# Side-chain swaps in a minibinder against mannosyl-3-phosphoglycerate phosphatase

The starting design is a 63-residue minibinder that rests its second and third helices against mannosyl-3-phosphoglycerate phosphatase from Thermococci.

Target sequence: MIRLIFLDIDKTLIPGYEPDPAKPIIEELKDMGFEIIFNSSKTRAEQEYYRKELEVETPFISENGSAIFIPKGYFPFDVKGKEVGNYIVIELGIRVEKIREELKKLENIYGLKYYGNSTKEEIEKFTGMPPELVPLAMEREYSETIFEWSRDGWEEVLVEGGFKVTMGSRFYTVHGNSDKGKAAKILLDFYKRLGQIESYAVGDSYNDFPMFEVVDKAFIVGSLKHKKAQNVSSIIDVLEVIK

Starting design: SMSEEDKKWLADMAERIAQAKDKETLRDLYLQVFQKGAETGNAEVRRATRKLMKQAQEKALAA

In silico complex, binder last:
Amino acid sequence: MIRLIFLDIDKTLIPGYEPDPAKPIIEELKDMGFEIIFNSSKTRAEQEYYRKELEVETPFISENGSAIFIPKGYFPFDVKGKEVGNYIVIELGIRVEKIREELKKLENIYGLKYYGNSTKEEIEKFTGMPPELVPLAMEREYSETIFEWSRDGWEEVLVEGGFKVTMGSRFYTVHGNSDKGKAAKILLDFYKRLGQIESYAVGDSYNDFPMFEVVDKAFIVGSLKHKKAQNVSSIIDVLEVIK
Amino acid sequence: SMSEEDKKWLADMAERIAQAKDKETLRDLYLQVFQKGAETGNAEVRRATRKLMKQAQEKALAA
């Protein structure tokens, strides 16, 4: 039985920005035999930082399901995708340049602030993010984050333009027609070629709901409700339940 | 702690990975090591299988 767990990073695994509190959680999941898959709104660059700090070398899902990053040779079969450095990448979303083309038309009309038109200092102010992490968040490939706006209505324009606008914990994200569930399903299908799977997901926000739909057991950290997910106070409670 | 049976299995697998020269054989050995790690209840054995998987993976990429 292959035990597979999809983890959101923000607030679910790492409540702030420091990886250290997550280290014993990751160690325990490894000792239980879990394959750990980060499934996050975070960029490739942000996830590479956390993966290094947490010693996680499995595939990961970036920018709300927009891309799946699979280390070359991770699976004992050929995976169709784009070769990027040490990864095979499966692109499900839209490149950020296309999103920014649309945002540039809208930014003065609606007073939009997003990564592409904000300074490092402004991003620090909007997010509370440590300065050393800001450049990693700015290396966006498939999504944008809307930090502020002065006039409502921009969401509908983007949706009519064929983009998705998804609520995160504090900010809206603009991305292509992808989600964490569609991306998780592709990885689940790859792992099924290796053997029987028992799959889990842990998240805290509406953008996690699609992955709850595709796993065997789902958990929500906090007060949001989903029909297929069990509410827990923290990821530590998940460790007690899945023992 | 590892059983003597598990120690022998891991040693035999390490030798098979070292002797294998073609990508198909290395991918099959990788799968066997992966399945051993997924089935074992022993964390030390699981960590050992992860090391062997990486060795087989790196060798298969070079083949």

Binder helix 2 meets the target loop from Tyr74 to Asp78 and a hydrophobic patch around target Ile2 and Leu194. Helix 3 runs past the target's acidic Asp31, Glu35 and Glu57 and ends beside its Lys72 and Gly73.

Each candidate makes a swap in the best design so far, called the parent. All structures and outcomes here are computed predictions about the interface, not measurements.

## Candidate 1

Q: What does Gln57→Arg, late in helix 3, do to predicted binding?

A: It improves it greatly. Gln57 lies against target Gly73 and hydrogen-bonds to the backbone of target Lys72. In this model arginine keeps only the Gly73 contact, while binder Arg50 gains a hydrogen bond to the backbone of target Lys30. That bond, or extra positive charge near an acidic surface, may help, though the contacts hardly explain so large a gain. Arg57 is carried forward.

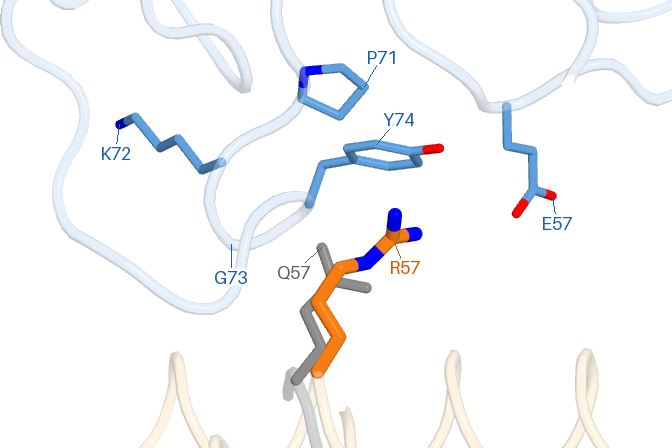
Gln57→Arg, with the old side chain in gray, the new one in orange and target Glu57 and Pro71 to Tyr74 in blue. Throughout, dashed lines are the polar contacts of just the one model drawn; the description keeps to bonds found in a majority of the models.

## Candidate 2

Q: How does Ala43→His, early in helix 3, compare with the parent?

A: It ranks far worse. Alanine sits against target Asp31, but with histidine the prediction settles on no reliable arrangement. The ring may fit poorly here, although there are no new contacts from which to judge. Ala43 stays.

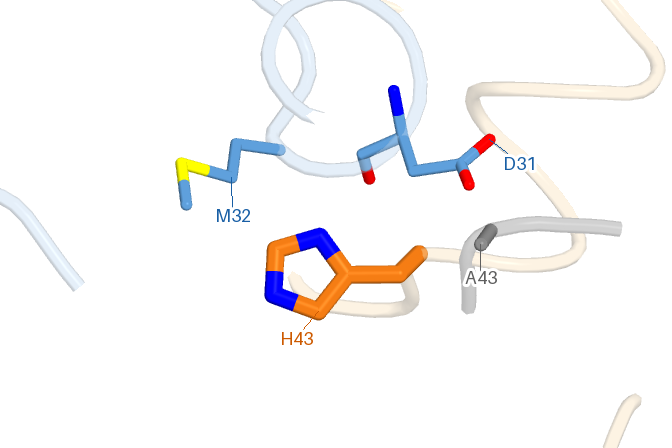
Ala43→His beside target Asp31 and Met32.

## Candidate 3

Q: What follows from Met53→Arg in helix 3?

A: The candidate is predicted to bind more tightly. Methionine has no lasting contact with the target, whereas arginine forms a salt bridge with Glu35 on a target strand. The gain probably comes from giving an idle position the reach and charge to meet that carboxylate. Arg53 joins the parent.

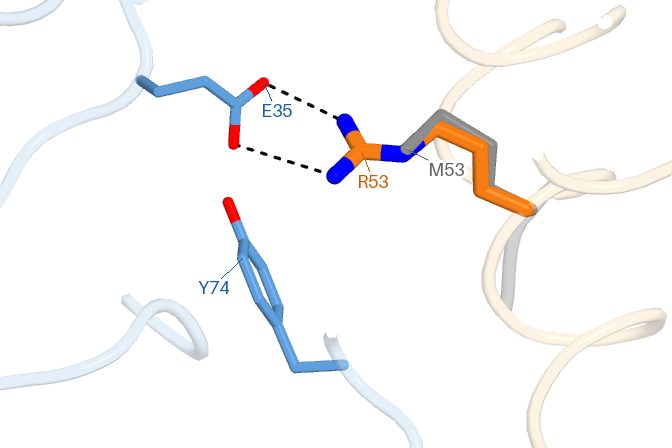
Met53→Arg with target Glu35 and Tyr74.

## Candidate 4

Q: How does Lys54→Tyr, at the next position, fare?

A: Predicted binding is essentially unchanged. Lysine forms a salt bridge with target Glu57, which tyrosine only grazes. The bridge seems to contribute little, as is common for ion pairs that compete with water. The parent keeps Lys54.

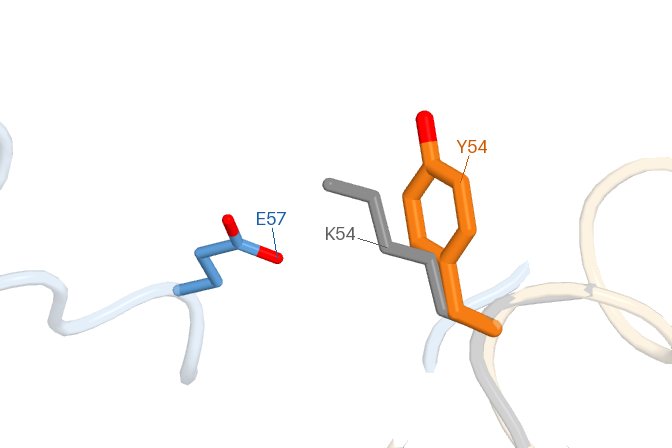
Lys54→Tyr near target Glu57.

## Candidate 5

Q: What is the effect of Leu31→Tyr in helix 2?

A: The predicted effect is negative. Both side chains rest on target Leu194, but with tyrosine, binder Arg46 stops packing against target Asp31. A compact aliphatic group may match the target leucine better than a longer ring with a polar tip. Leu31 is retained.

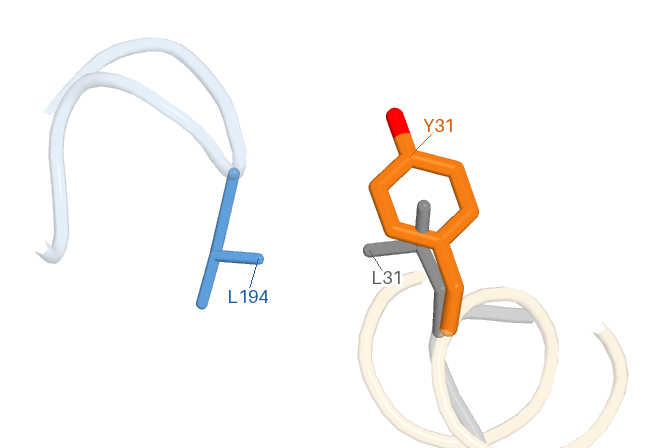
Leu31→Tyr beside target Leu194.

## Candidate 6

Q: Where does Arg47→Gly, in helix 3, rank?

A: It ranks about level with the parent. The salt bridge to target Asp31 disappears, as does the packing of binder Arg46 against that aspartate. Since the whole side chain can go at no clear cost, the bridge appears dispensable. The swap is not carried forward.

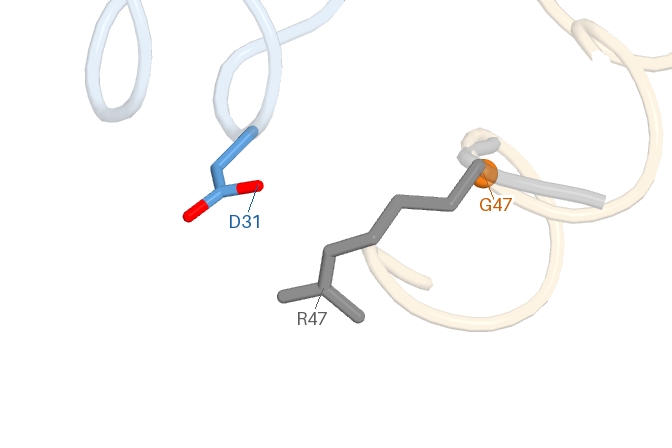
Arg47→Gly with target Asp31.

## Candidate 7

Q: What happens with Arg46→Ile, also in helix 3?

A: Predicted binding is improved. Arginine hydrogen-bonds to the backbone of target Asp31 and lies across target Asp31, Met32 and Gly33. Isoleucine touches only Gly33, but binder Arg50 gains a hydrogen bond to the backbone of target Phe34 and recovers the salt bridge to target Glu35 that it has in the starting design.

Glycine leaves the target backbone exposed, and a shorter hydrophobic side chain may cover it neatly while letting Arg50 settle. Ile46 enters the parent.

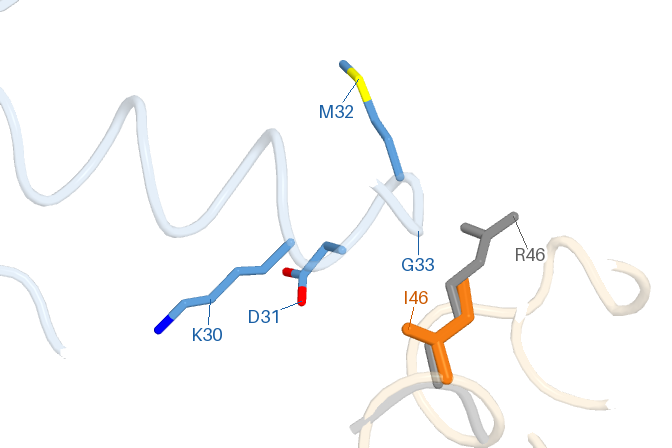
Arg46→Ile with target Lys30, Asp31, Met32 and Gly33.

## Candidate 8

Q: How does the design respond to Ala43→Arg?

A: It ranks about the same. Arginine keeps alanine's contact with target Asp31 and adds salt bridges to target Glu28 and Asp31, while binder Arg50 loses its bridge to target Glu35. These changes may cancel, or each may matter little. Because arginine is tolerated, size alone cannot explain the histidine result. Ala43 remains.

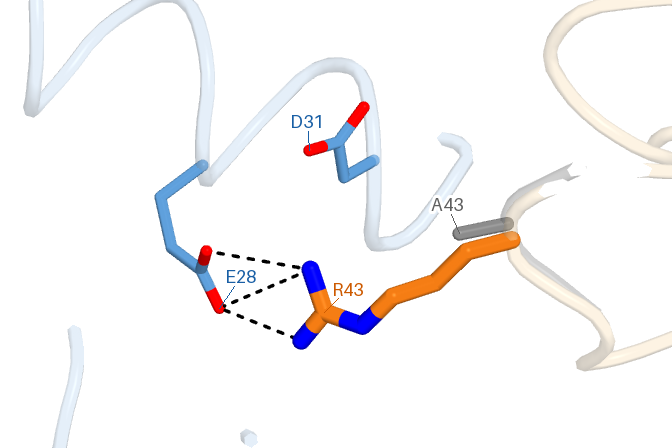
Ala43→Arg near target Glu28 and Asp31.

## Candidate 9

Q: What does Gln35→Leu do in helix 2?

A: The predicted effect is neutral. Glutamine's hydrogen bond to the backbone of target Leu194 gives way to a hydrophobic contact with target Ile2. This looks like an even trade at a position within reach of both kinds of partner. Gln35 stays.

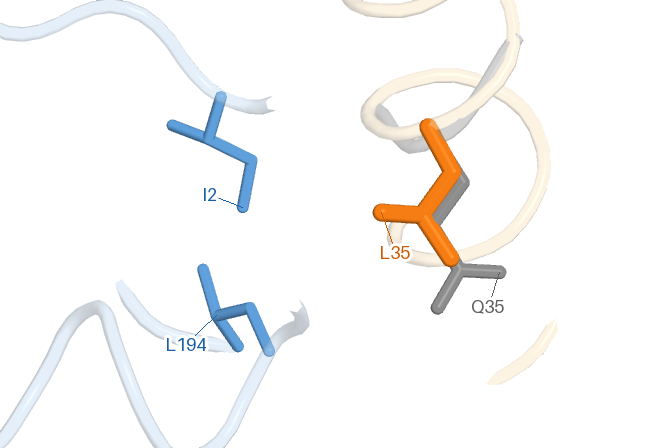
Gln35→Leu with target Ile2 and Leu194.

## Candidate 10

Q: How does the charge reversal Arg47→Glu fare?

A: Predicted binding hardly moves. Glutamate finds no stable partner, so the bridge to target Asp31 is lost, along with that between binder Arg50 and target Glu35. As with glycine, the result suggests that position 47 bears little of the load. The parent is unchanged.

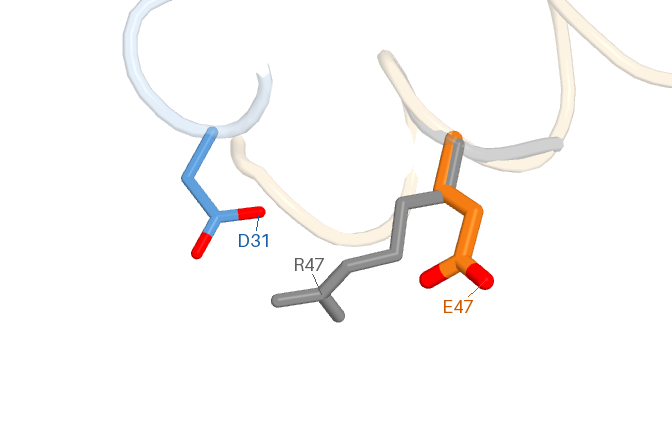
Arg47→Glu near target Asp31.

## Candidate 11

Q: What comes of Arg50→Phe, in the middle of helix 3?

A: The candidate is on a par with the parent. Arginine hydrogen-bonds to the backbone of target Lys30 and Phe34 and pairs with target Glu35. Phenylalanine gives up those bonds, stays against Lys30 and also covers target Gly33.

Elsewhere, binder Arg47 gains a salt bridge and a backbone hydrogen bond with target Glu27 but nears the like charge of target Lys30, and binder Tyr30 loses its packing against target Tyr74. The gains plausibly offset the losses. Arg50 is kept.

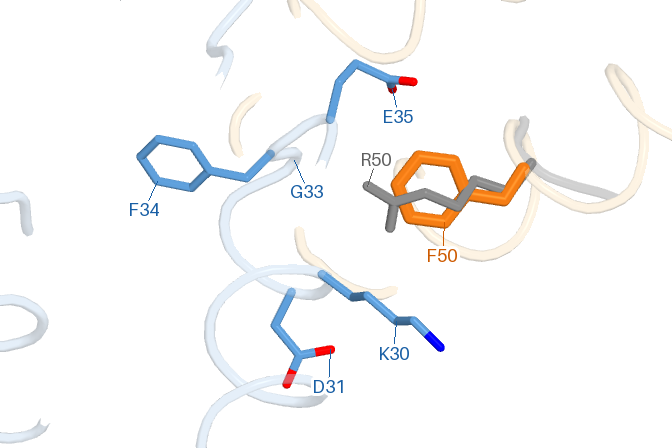
Arg50→Phe with target Lys30, Asp31, Gly33, Phe34 and Glu35.

## Candidate 12

Q: How does Ala43→Ser compare with the parent?

A: The score barely separates them. Serine leans on target Asp31 as alanine does, and its hydroxyl brings no evident benefit. The bridge from binder Arg50 to target Glu35 again lapses without a clear penalty. Serine is not adopted.

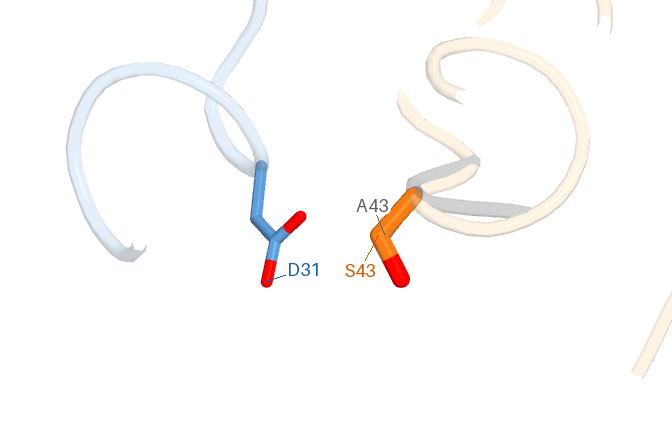
Ala43→Ser beside target Asp31.

## Candidate 13

Q: What is the result of Ala38→Met in helix 2?

A: The candidate is predicted to bind much more weakly. Both residues touch target Ile2, but other contacts fail along the helix. Binder Tyr30 and Phe34 lose their packing against target Tyr74 and Tyr191, respectively, and binder Gln35 loses its hydrogen bond to target Leu194. The longer side chain probably acts as a wedge where alanine lets the helix lie close. Ala38 stays.

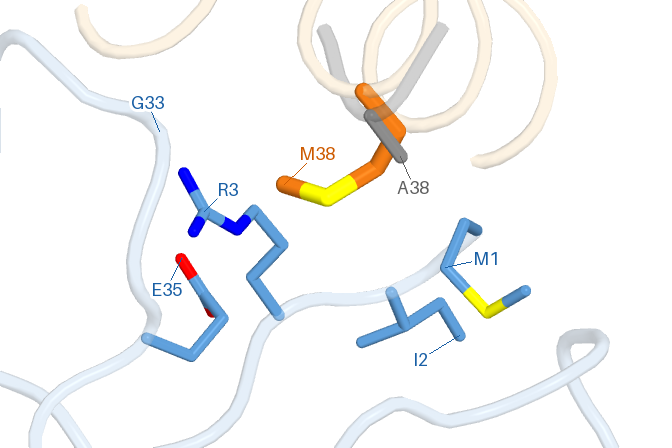
Ala38→Met with target Met1, Ile2, Arg3, Gly33 and Glu35.

## Candidate 14

Q: Where does Lys54→Asn rank?

A: It ranks alongside the parent. The shorter, neutral asparagine gives up the salt bridge and scarcely reaches target Glu57. Together with the tyrosine result, this suggests that the bridge is optional. Lys54 remains.

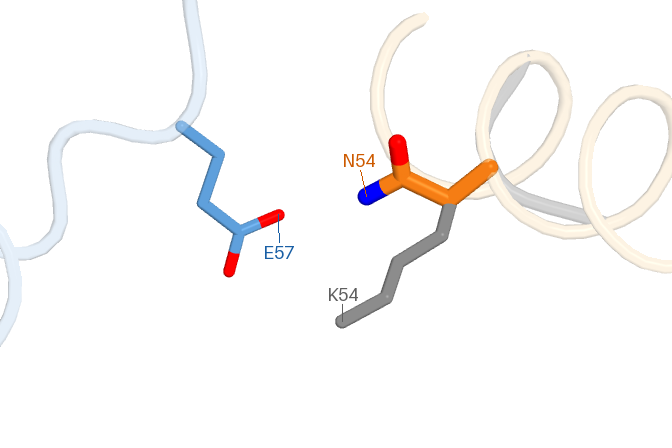
Lys54→Asn near target Glu57.

## Candidate 15

Q: What does Arg27→Trp, early in helix 2, bring?

A: The candidate is far inferior by the score. Arginine lies along target Pro76 and Phe77 and ends in a salt bridge with target Asp78. Tryptophan keeps Pro76 and reaches target Gly73, but loses Phe77 and the bridge. Binder Leu31 and Gln35 also lose their contacts with target Leu194, and binder Tyr30 its packing against target Tyr74.

The missing charge, the rigid ring or both may unseat helix 2, and this swap cannot tell them apart. Arg27 is retained.

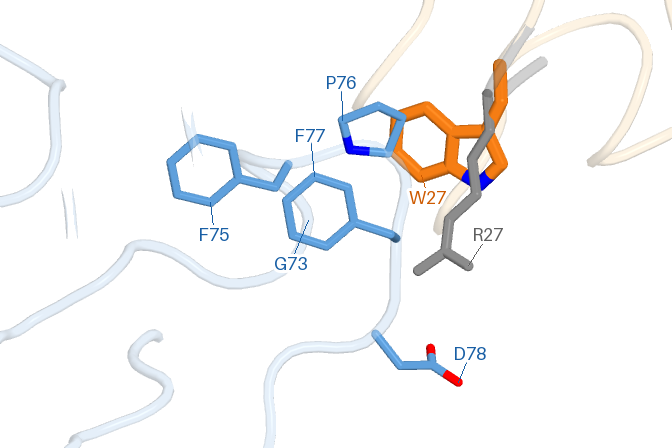
Arg27→Trp with target Gly73, Phe75, Pro76, Phe77 and Asp78.

## Candidate 16

Q: How does the design respond to Arg47→Trp?

A: Predicted binding is about the same. Tryptophan replaces the salt bridge to target Asp31 with a hydrogen bond and lies against target Glu27 and Lys30. Binder Arg57 gains contact with target Tyr74, while binder Arg50 loses its bridge to target Glu35. Position 47 thus appears to accept very different side chains without favoring any of those tried. The parent stands.

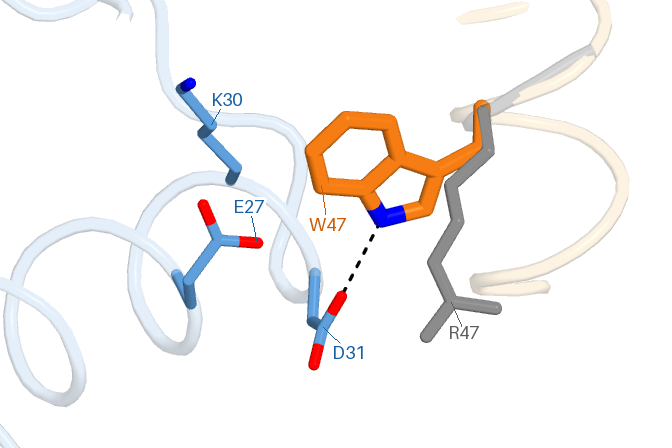
Arg47→Trp with target Glu27, Lys30 and Asp31.

## The best design and what the target wants

The best design carries Arg46→Ile/Met53→Arg/Gln57→Arg. It ranks far better than the start, and its interface is predicted with confidence.

Final design: SMSEEDKKWLADMAERIAQAKDKETLRDLYLQVFQKGAETGNAEVIRATRKLRKQAREKALAA

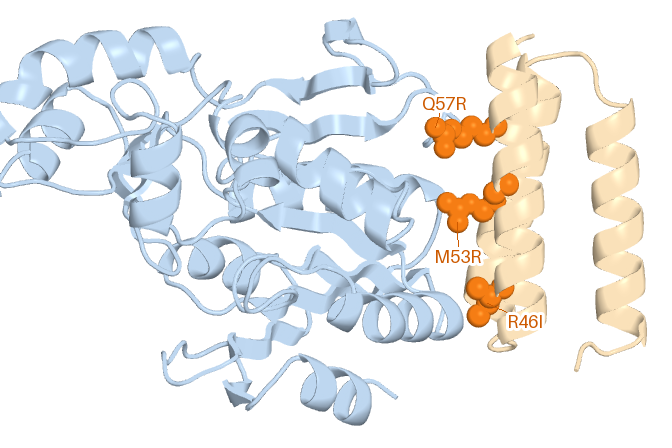
The whole final complex, with the target in pale blue, the binder in pale orange and binder Ile46, Arg53 and Arg57 as orange spheres.

On binder helix 2, the predictions favor a close fit: arginine at 27 for the target loop around Asp78, aliphatic leucine at 31 against target Leu194, and small alanine at 38 against target Ile2. Binder Tyr30 and Phe34 also line the interface, as does Leu61 on helix 3, but no swap tests them.

On helix 3, they favor hydrophobic isoleucine at 46 over target Gly33, arginine at 53 to pair with target Glu35, and arginine at 57 against target Gly73. In the final model, Arg57 also hydrogen-bonds to the backbone of target Lys72. Binder positions 35, 47, 50 and 54 tolerate the replacements tried, so a modelled salt bridge or hydrogen bond does not by itself make a residue essential.

The predictions argue against histidine at binder position 43, where alanine, serine and arginine are all acceptable. They also disfavor added bulk on helix 2 in the form of tryptophan at 27, tyrosine at 31 or methionine at 38, each of which costs contacts elsewhere in the interface.